# Designing a nanobody against bacterial ribosome-binding factor A

Target, ribosome-binding factor A: MQTTRQNRISRLIQTDLGDIFVKEMKAALGASLVTVTKVRVTPDLSIARIYVSIFPIGDTTKERVMQAIDDHSGDIRRRLGLREGKQLRIIPHLEFYLDDSLDYIENIERLLKS

Starting nanobody, numbered sequentially: QVQLQESGGGLVQPGGSLRLSCAASGSSISNFLLGWYRQDPGKGRELVALINQYGMTVYAGSVKGRFTISRDNAKNTVYLEMSSLKPEDTAVYYCNAFRVGSRSPKGLFWGQGTQVTVSS

Modelled complex:
Amino acid sequence: MQTTRQNRISRLIQTDLGDIFVKEMKAALGASLVTVTKVRVTPDLSIARIYVSIFPIGDTTKERVMQAIDDHSGDIRRRLGLREGKQLRIIPHLEFYLDDSLDYIENIERLLKS
Amino acid sequence: QVQLQESGGGLVQPGGSLRLSCAASGSSISNFLLGWYRQDPGKGRELVALINQYGMTVYAGSVKGRFTISRDNAKNTVYLEMSSLKPEDTAVYYCNAFRVGSRSPKGLFWGQGTQVTVSS
């Protein structure tokens, strides 16, 4: 269970990560569709666990796109700090995880590759 | 709990354009993955386009460059702008909405469909 403050910070991070992915990660993400499905922050607010669903497009894989996100995690955190520094004294460290919650629509991925 | 209603279909000549709309009610679409699908008689539904809550889009190869999906969260509506239409685009077009983060089929909602016919 997250507190009200944890929930507020989670929503802020989820919104700002979307903006970062759309505007500043284009080369790393390519044409792939990346969706942040959930953010959970630790009670001490030191870590944000970021769950992403990835539809890979082009000559890539979910794993390659996730690796690109992980490789850029420090830069993503820095950009988060630029957006959130007025509201948060401490920007959490980011941990990224693949989320398979969209498996029920997995047929879509097959159609997009054809 | 979410109802979707498509509109804007009709008969159009090859090379023509149409704009489909899908109005949502019952809940805000701001936290939904939205899509357009189409279906020929006797076949399964195929994906046309998706747009996530951030505005990232993907398209089926057969429509890329000709169709544009967009969303207007303030109007609770998703759009499909279709141009350079071909007879092969003739189908019933359905919108859908999937609640981001859901692990249940109950987070997936479909509209009733709108007919698009491209005929010379």

All structures and binding outcomes here are computed predictions rather than laboratory measurements.

## Candidate 1

Q: In the binder, L50 (CDR2) touches target I108, S102 (CDR3) grazes target S101, and R103 (CDR3) forms salt bridges with target D99 and D100. What do L50->S, S102->Q and R103->D do together?

A: Predicted to bind more tightly, this becomes the best design so far. The pose shifts: S50 meets target F55, Q102 hydrogen-bonds to target Q14 and the V39 backbone, D103 pairs with target R11, and binder K106 takes over target D99. This polar network probably helps, though no mutation is isolated.

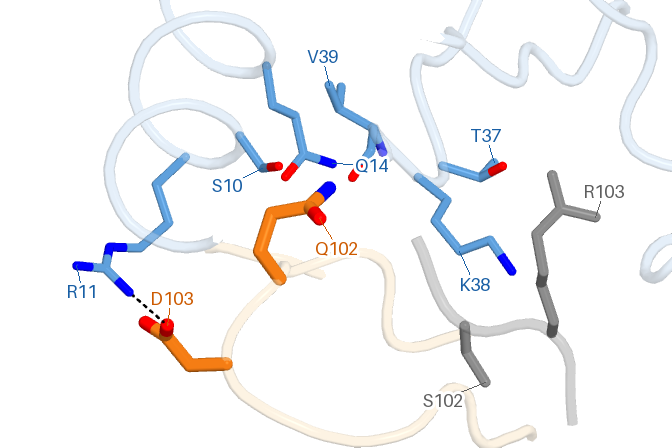
S102->Q and R103->D, overlaid on the new pose, with old side chains gray, new ones orange and target residues, including R11, Q14 and V39, blue. Only one of the repeated predictions is pictured each time, with dashes for its possible hydrogen bonds; the discussion ignores those that don't recur across predictions.

## Candidate 2

Q: Binder F98, in CDR3, rests against target L102. What does F98->L do?

A: The candidate is predicted to bind more weakly, so F98 stays. Leucine reaches target S101 and L102, but may fill the space less well than the broad ring.

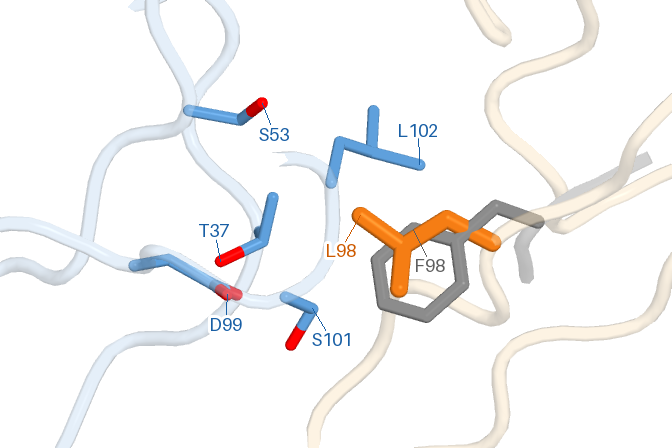
F98->L near target T37, S101 and L102.

## Candidate 3

Q: Binder Q102 nestles among target S10, R11, Q14, K38 and V39. How does Q102->E fare?

A: It is predicted to bind far more weakly and is dropped. Glutamate touches only target N7. It lacks glutamine's hydrogen-bond donor, which this site probably needs.

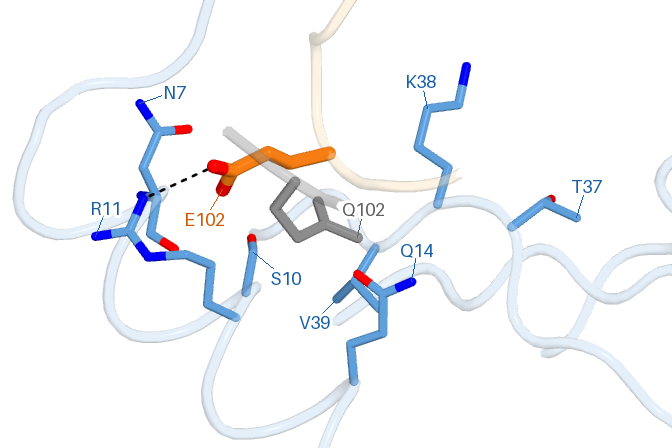
Q102->E near target N7, Q14 and V39.

## Candidate 4

Q: Binder L33, in CDR1, contacts target L102. What follows from L33->F?

A: Weaker binding is predicted, and leucine is retained. The ring meets target S101, Y104, I105 and I108 in a different pose, suggesting that it fits the earlier arrangement poorly.

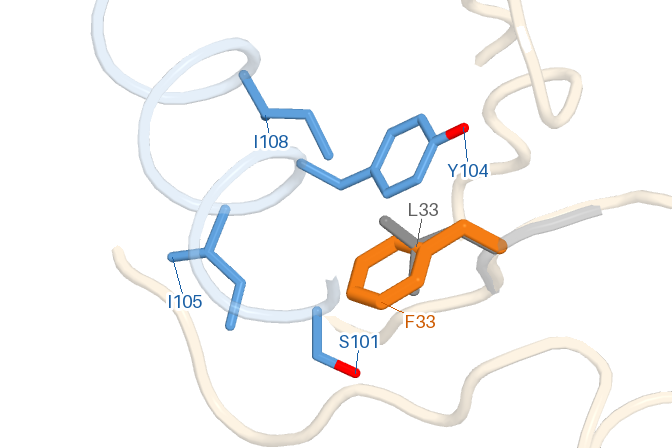
L33->F, overlaid on the new pose, near target Y104, I105 and I108.

## Candidate 5

Q: In CDR2, binder N52 hydrogen-bonds to target T35 and the V34 backbone, while binder V58 touches target L33, F55 and I57. Binder Q102 bonds to target Q14 and V39. What about N52->Y, V58->W and Q102->Y?

A: The combination is predicted to bind far more weakly and is discarded. No reliable pose emerges. Large rings may crowd these sites, but the blame cannot be apportioned.

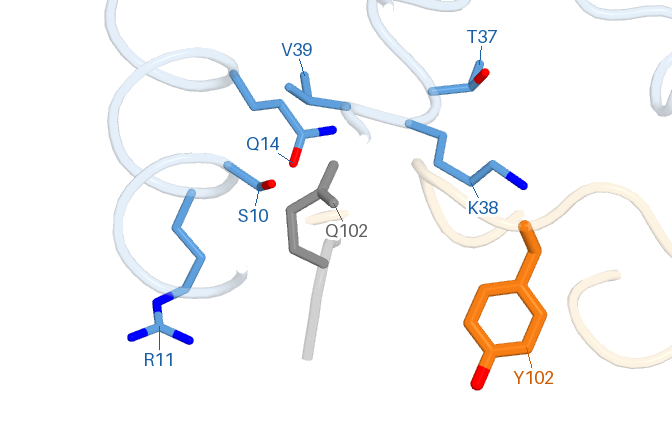
Q102->Y, overlaid on the earlier pose, near target R11, Q14 and V39.

## Candidate 6

Q: Binder L33, N52 and D103 contact target L102, T35 and R11, respectively. What happens with L33->Q, N52->Y and D103->Q?

A: Predicted binding is far weaker, and none is kept. The binder cannot be placed with confidence; losing the R11 salt bridge is one possible cause.

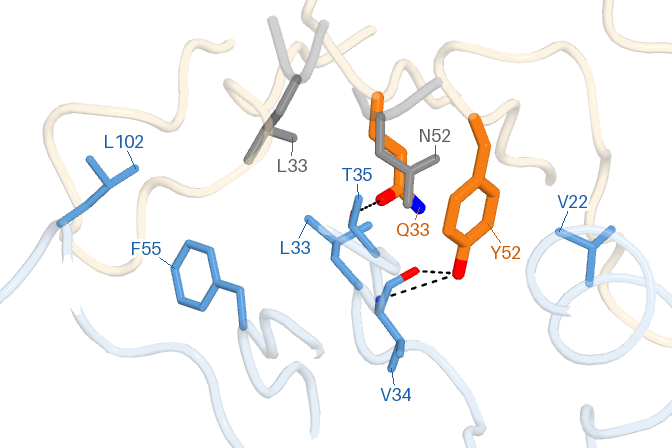
N52->Y and L33->Q near target V34, T35 and L102.

## Candidate 7

Q: Binder Y54, in CDR2, lies against target G18 and hydrogen-bonds to the target's Q14 backbone. What does Y54->F change?

A: It is predicted to bind about as tightly, and Y54 stays. Phenylalanine touches target T15 and G18. Bonds from binder positions 52 to 54 to the target backbone disappear, perhaps offset by new packing on target T35 and T37.

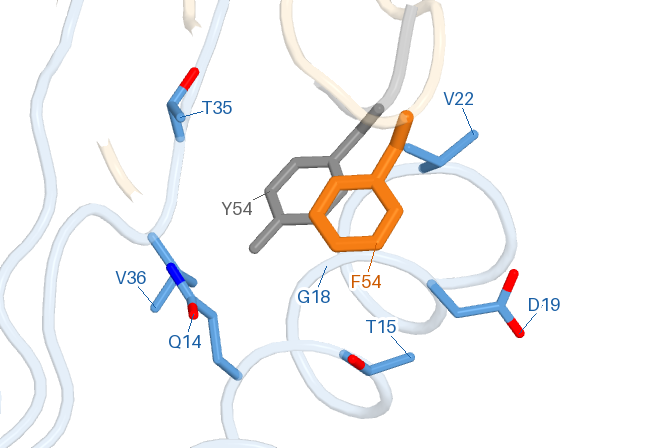
Y54->F near target Q14, T15 and G18.

## Candidate 8

Q: Binder Q53 (CDR2) bonds to the target's V36 backbone, binder V58 touches target L33, F55 and I57, and binder D103 pairs with target R11. How do Q53->K, V58->A and D103->T fare?

A: This candidate is predicted to bind far more weakly and is set aside. Its pose is uncertain. Removing the charge at 103 may matter, but the three effects are entangled.

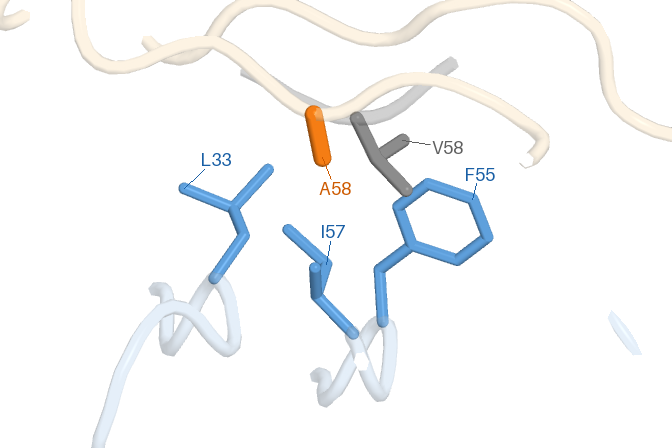
V58->A near target L33, F55 and I57.

## Candidate 9

Q: Binder D103 forms a salt bridge with target R11. What does the longer acid in D103->E do?

A: Far weaker binding is predicted, so aspartate remains. No dependable pose is found. Charge alone seems insufficient, and side-chain length probably matters too.

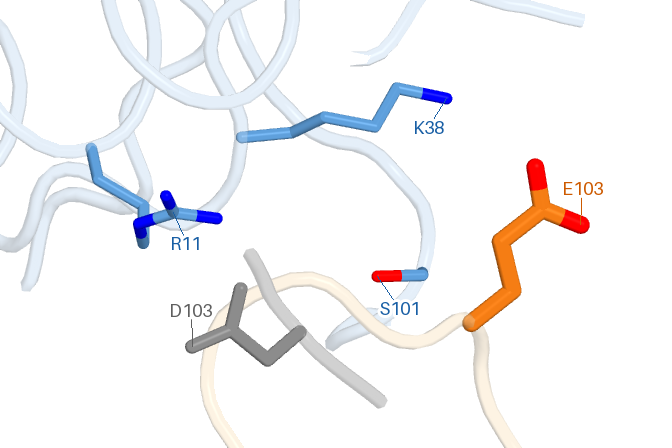
D103->E, overlaid on the earlier pose, near target R11, K38 and S101.

## Candidate 10

Q: Binder V58 sits against target L33, F55 and I57. What happens with V58->A alone?

A: It is predicted to bind more tightly and becomes the best design so far. Alanine keeps target L33 and I57, while binder L33, F98 and W110 gain target T35, T37 and I105, respectively. The smaller side chain may let the surfaces settle together. Candidate 8 therefore probably suffers from its other mutations.

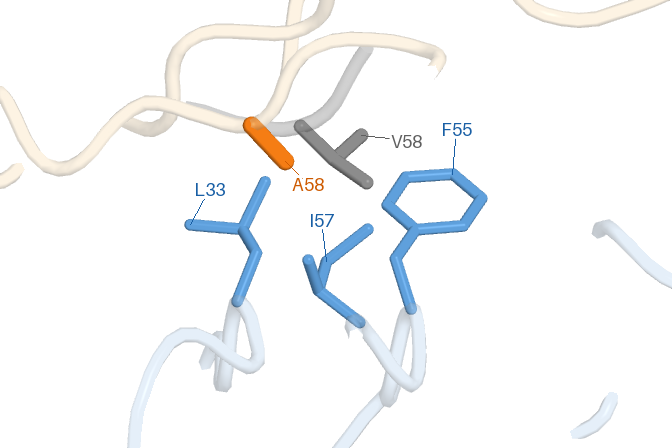
V58->A near target L33, F55 and I57.

## Candidate 11

Q: Binder L33 touches target T35, binder V100 (CDR3) touches target T37 and bonds through its backbone to target Q14, and binder D103 pairs with target R11. What about L33->I, V100->P and D103->T?

A: The trio is predicted to bind far more weakly and is dropped. With no trustworthy pose, plausible causes include the lost charge and proline's constraint on the loop.

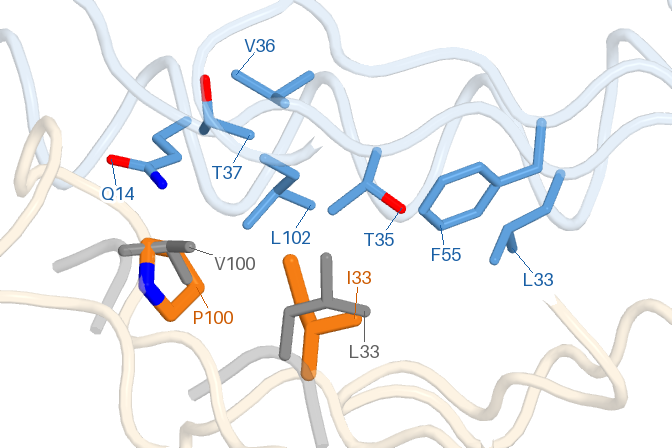
L33->I and V100->P near target Q14, T35 and T37.

## Candidate 12

Q: Binder D103 still pairs with target R11. What does D103->Q do by itself?

A: Predicted binding weakens sharply, so D103 stays. The pose is unresolved. A neutral amide cannot form the salt bridge, and, like glutamate, it may be too long.

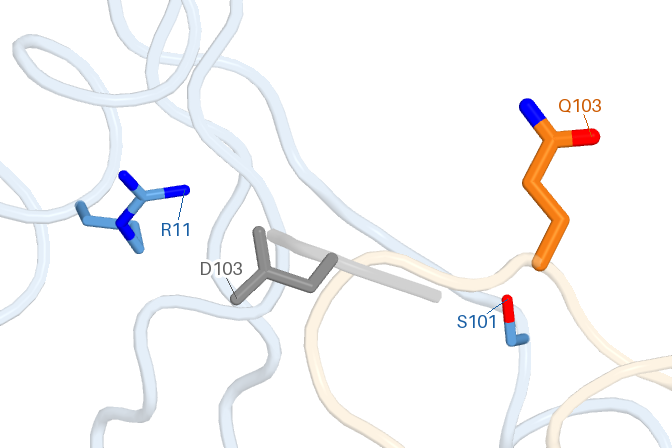
D103->Q, overlaid on the earlier pose, near target R11 and S101.

## Candidate 13

Q: Binder L33 touches target T35, binder Y54 meets target Q14 and G18, and binder F98 covers target T37, S101 and L102. What follows from L33->H, Y54->Q and F98->L?

A: The result is predicted to bind far more weakly and is discarded. No convincing pose emerges. F98->L, unfavorable alone earlier, may contribute.

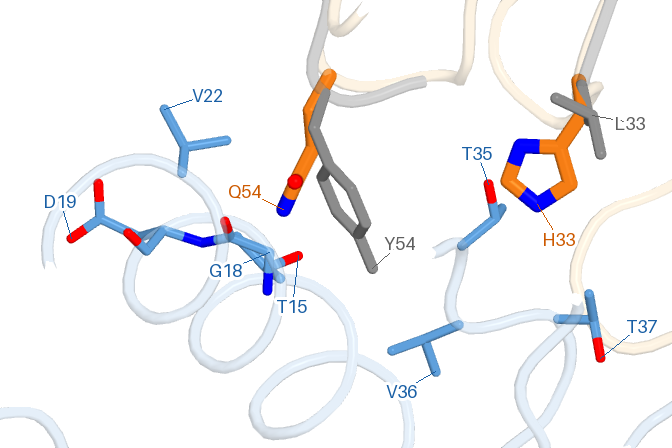
Y54->Q and L33->H, overlaid on the earlier pose, near target G18 and T35.

## Candidate 14

Q: Binder Y54 contacts target G18 and the Q14 backbone. How does Y54->M fare?

A: Predicted binding is essentially unchanged, and tyrosine is retained. Methionine lies against target G18 and D19, suggesting that nonpolar packing can serve here without a ring or hydroxyl.

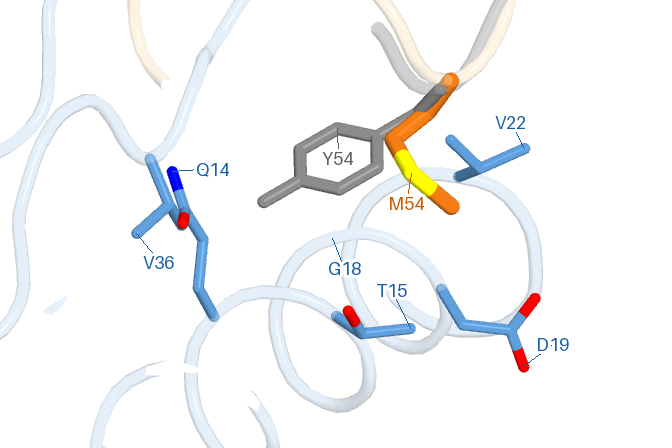
Y54->M near target G18 and D19.

## Candidate 15

Q: Binder L33 and N52 contact target T35, and the backbone of binder G101 (CDR3) bonds to target K38. What do L33->I, N52->R and G101->F do?

A: The candidate is predicted to bind far more weakly, and nothing carries forward. Its placement is unreliable, so crowding at 52 or 101 is only a guess.

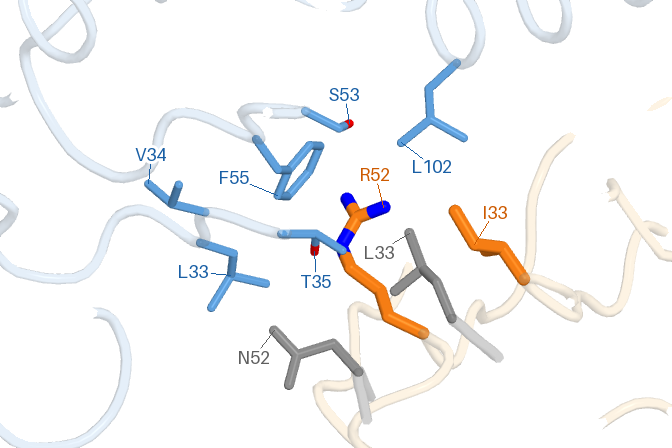
N52->R and L33->I near target V34, T35 and F55.

## Candidate 16

Q: Binder Y54 meets target Q14 and G18, binder T57 (CDR2) grazes target L33, and the backbone of binder S104 (CDR3) bonds to target K38. What about Y54->R, T57->A and S104->F?

A: Far weaker binding is predicted, and the mutations are dropped. R54 gains a salt bridge with target D19, A57 brushes target L33 and I57, and F104 meets target S101 and L102. Binder N52 and Q53 lose their bonds to the target backbone, but candidate 7 tolerates that, so the contacts do not clearly explain the drop.

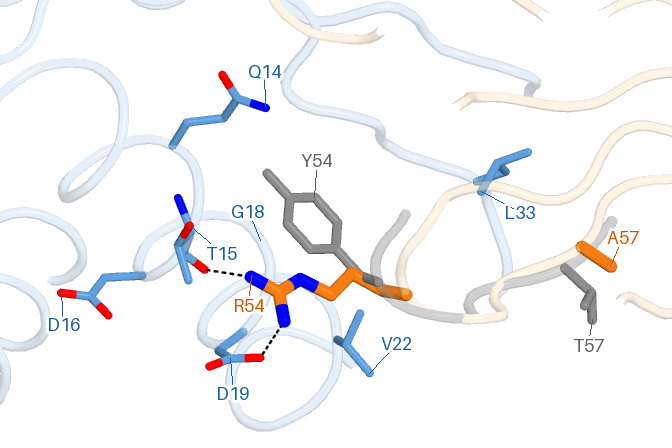
Y54->R and T57->A near target T15, D19 and L33.

## What this target wants

The overall best is candidate 10, which carries L50->S, V58->A, S102->Q and R103->D and is predicted to bind far more tightly than the start.

Final sequence: QVQLQESGGGLVQPGGSLRLSCAASGSSISNFLLGWYRQDPGKGRELVASINQYGMTAYAGSVKGRFTISRDNAKNTVYLEMSSLKPEDTAVYYCNAFRVGQDSPKGLFWGQGTQVTVSS

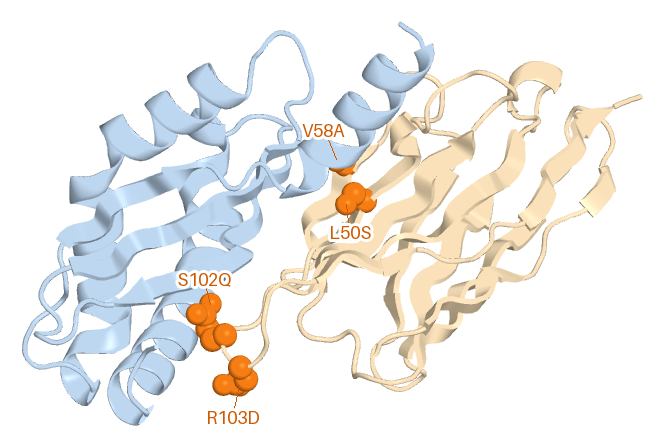
The final complex, target pale blue and binder pale orange, with mutated side chains as orange spheres.

The predictions favor a precise polar fit in CDR3: glutamine at 102 for target Q14 and V39, and a short acid, aspartate, at 103 for target R11. For packing, they prefer phenylalanine over leucine at binder position 98, the reverse at 33, and a small alanine at 58 against target L33 and I57.

Binder position 54 accepts tyrosine, phenylalanine or methionine against target G18. Keeping binder N52, Q53, V100 and G101 looks prudent, although they change only in combinations. Above all, the predictions favor avoiding an acid at 102 and longer or neutral side chains at 103, however conservative the swap appears.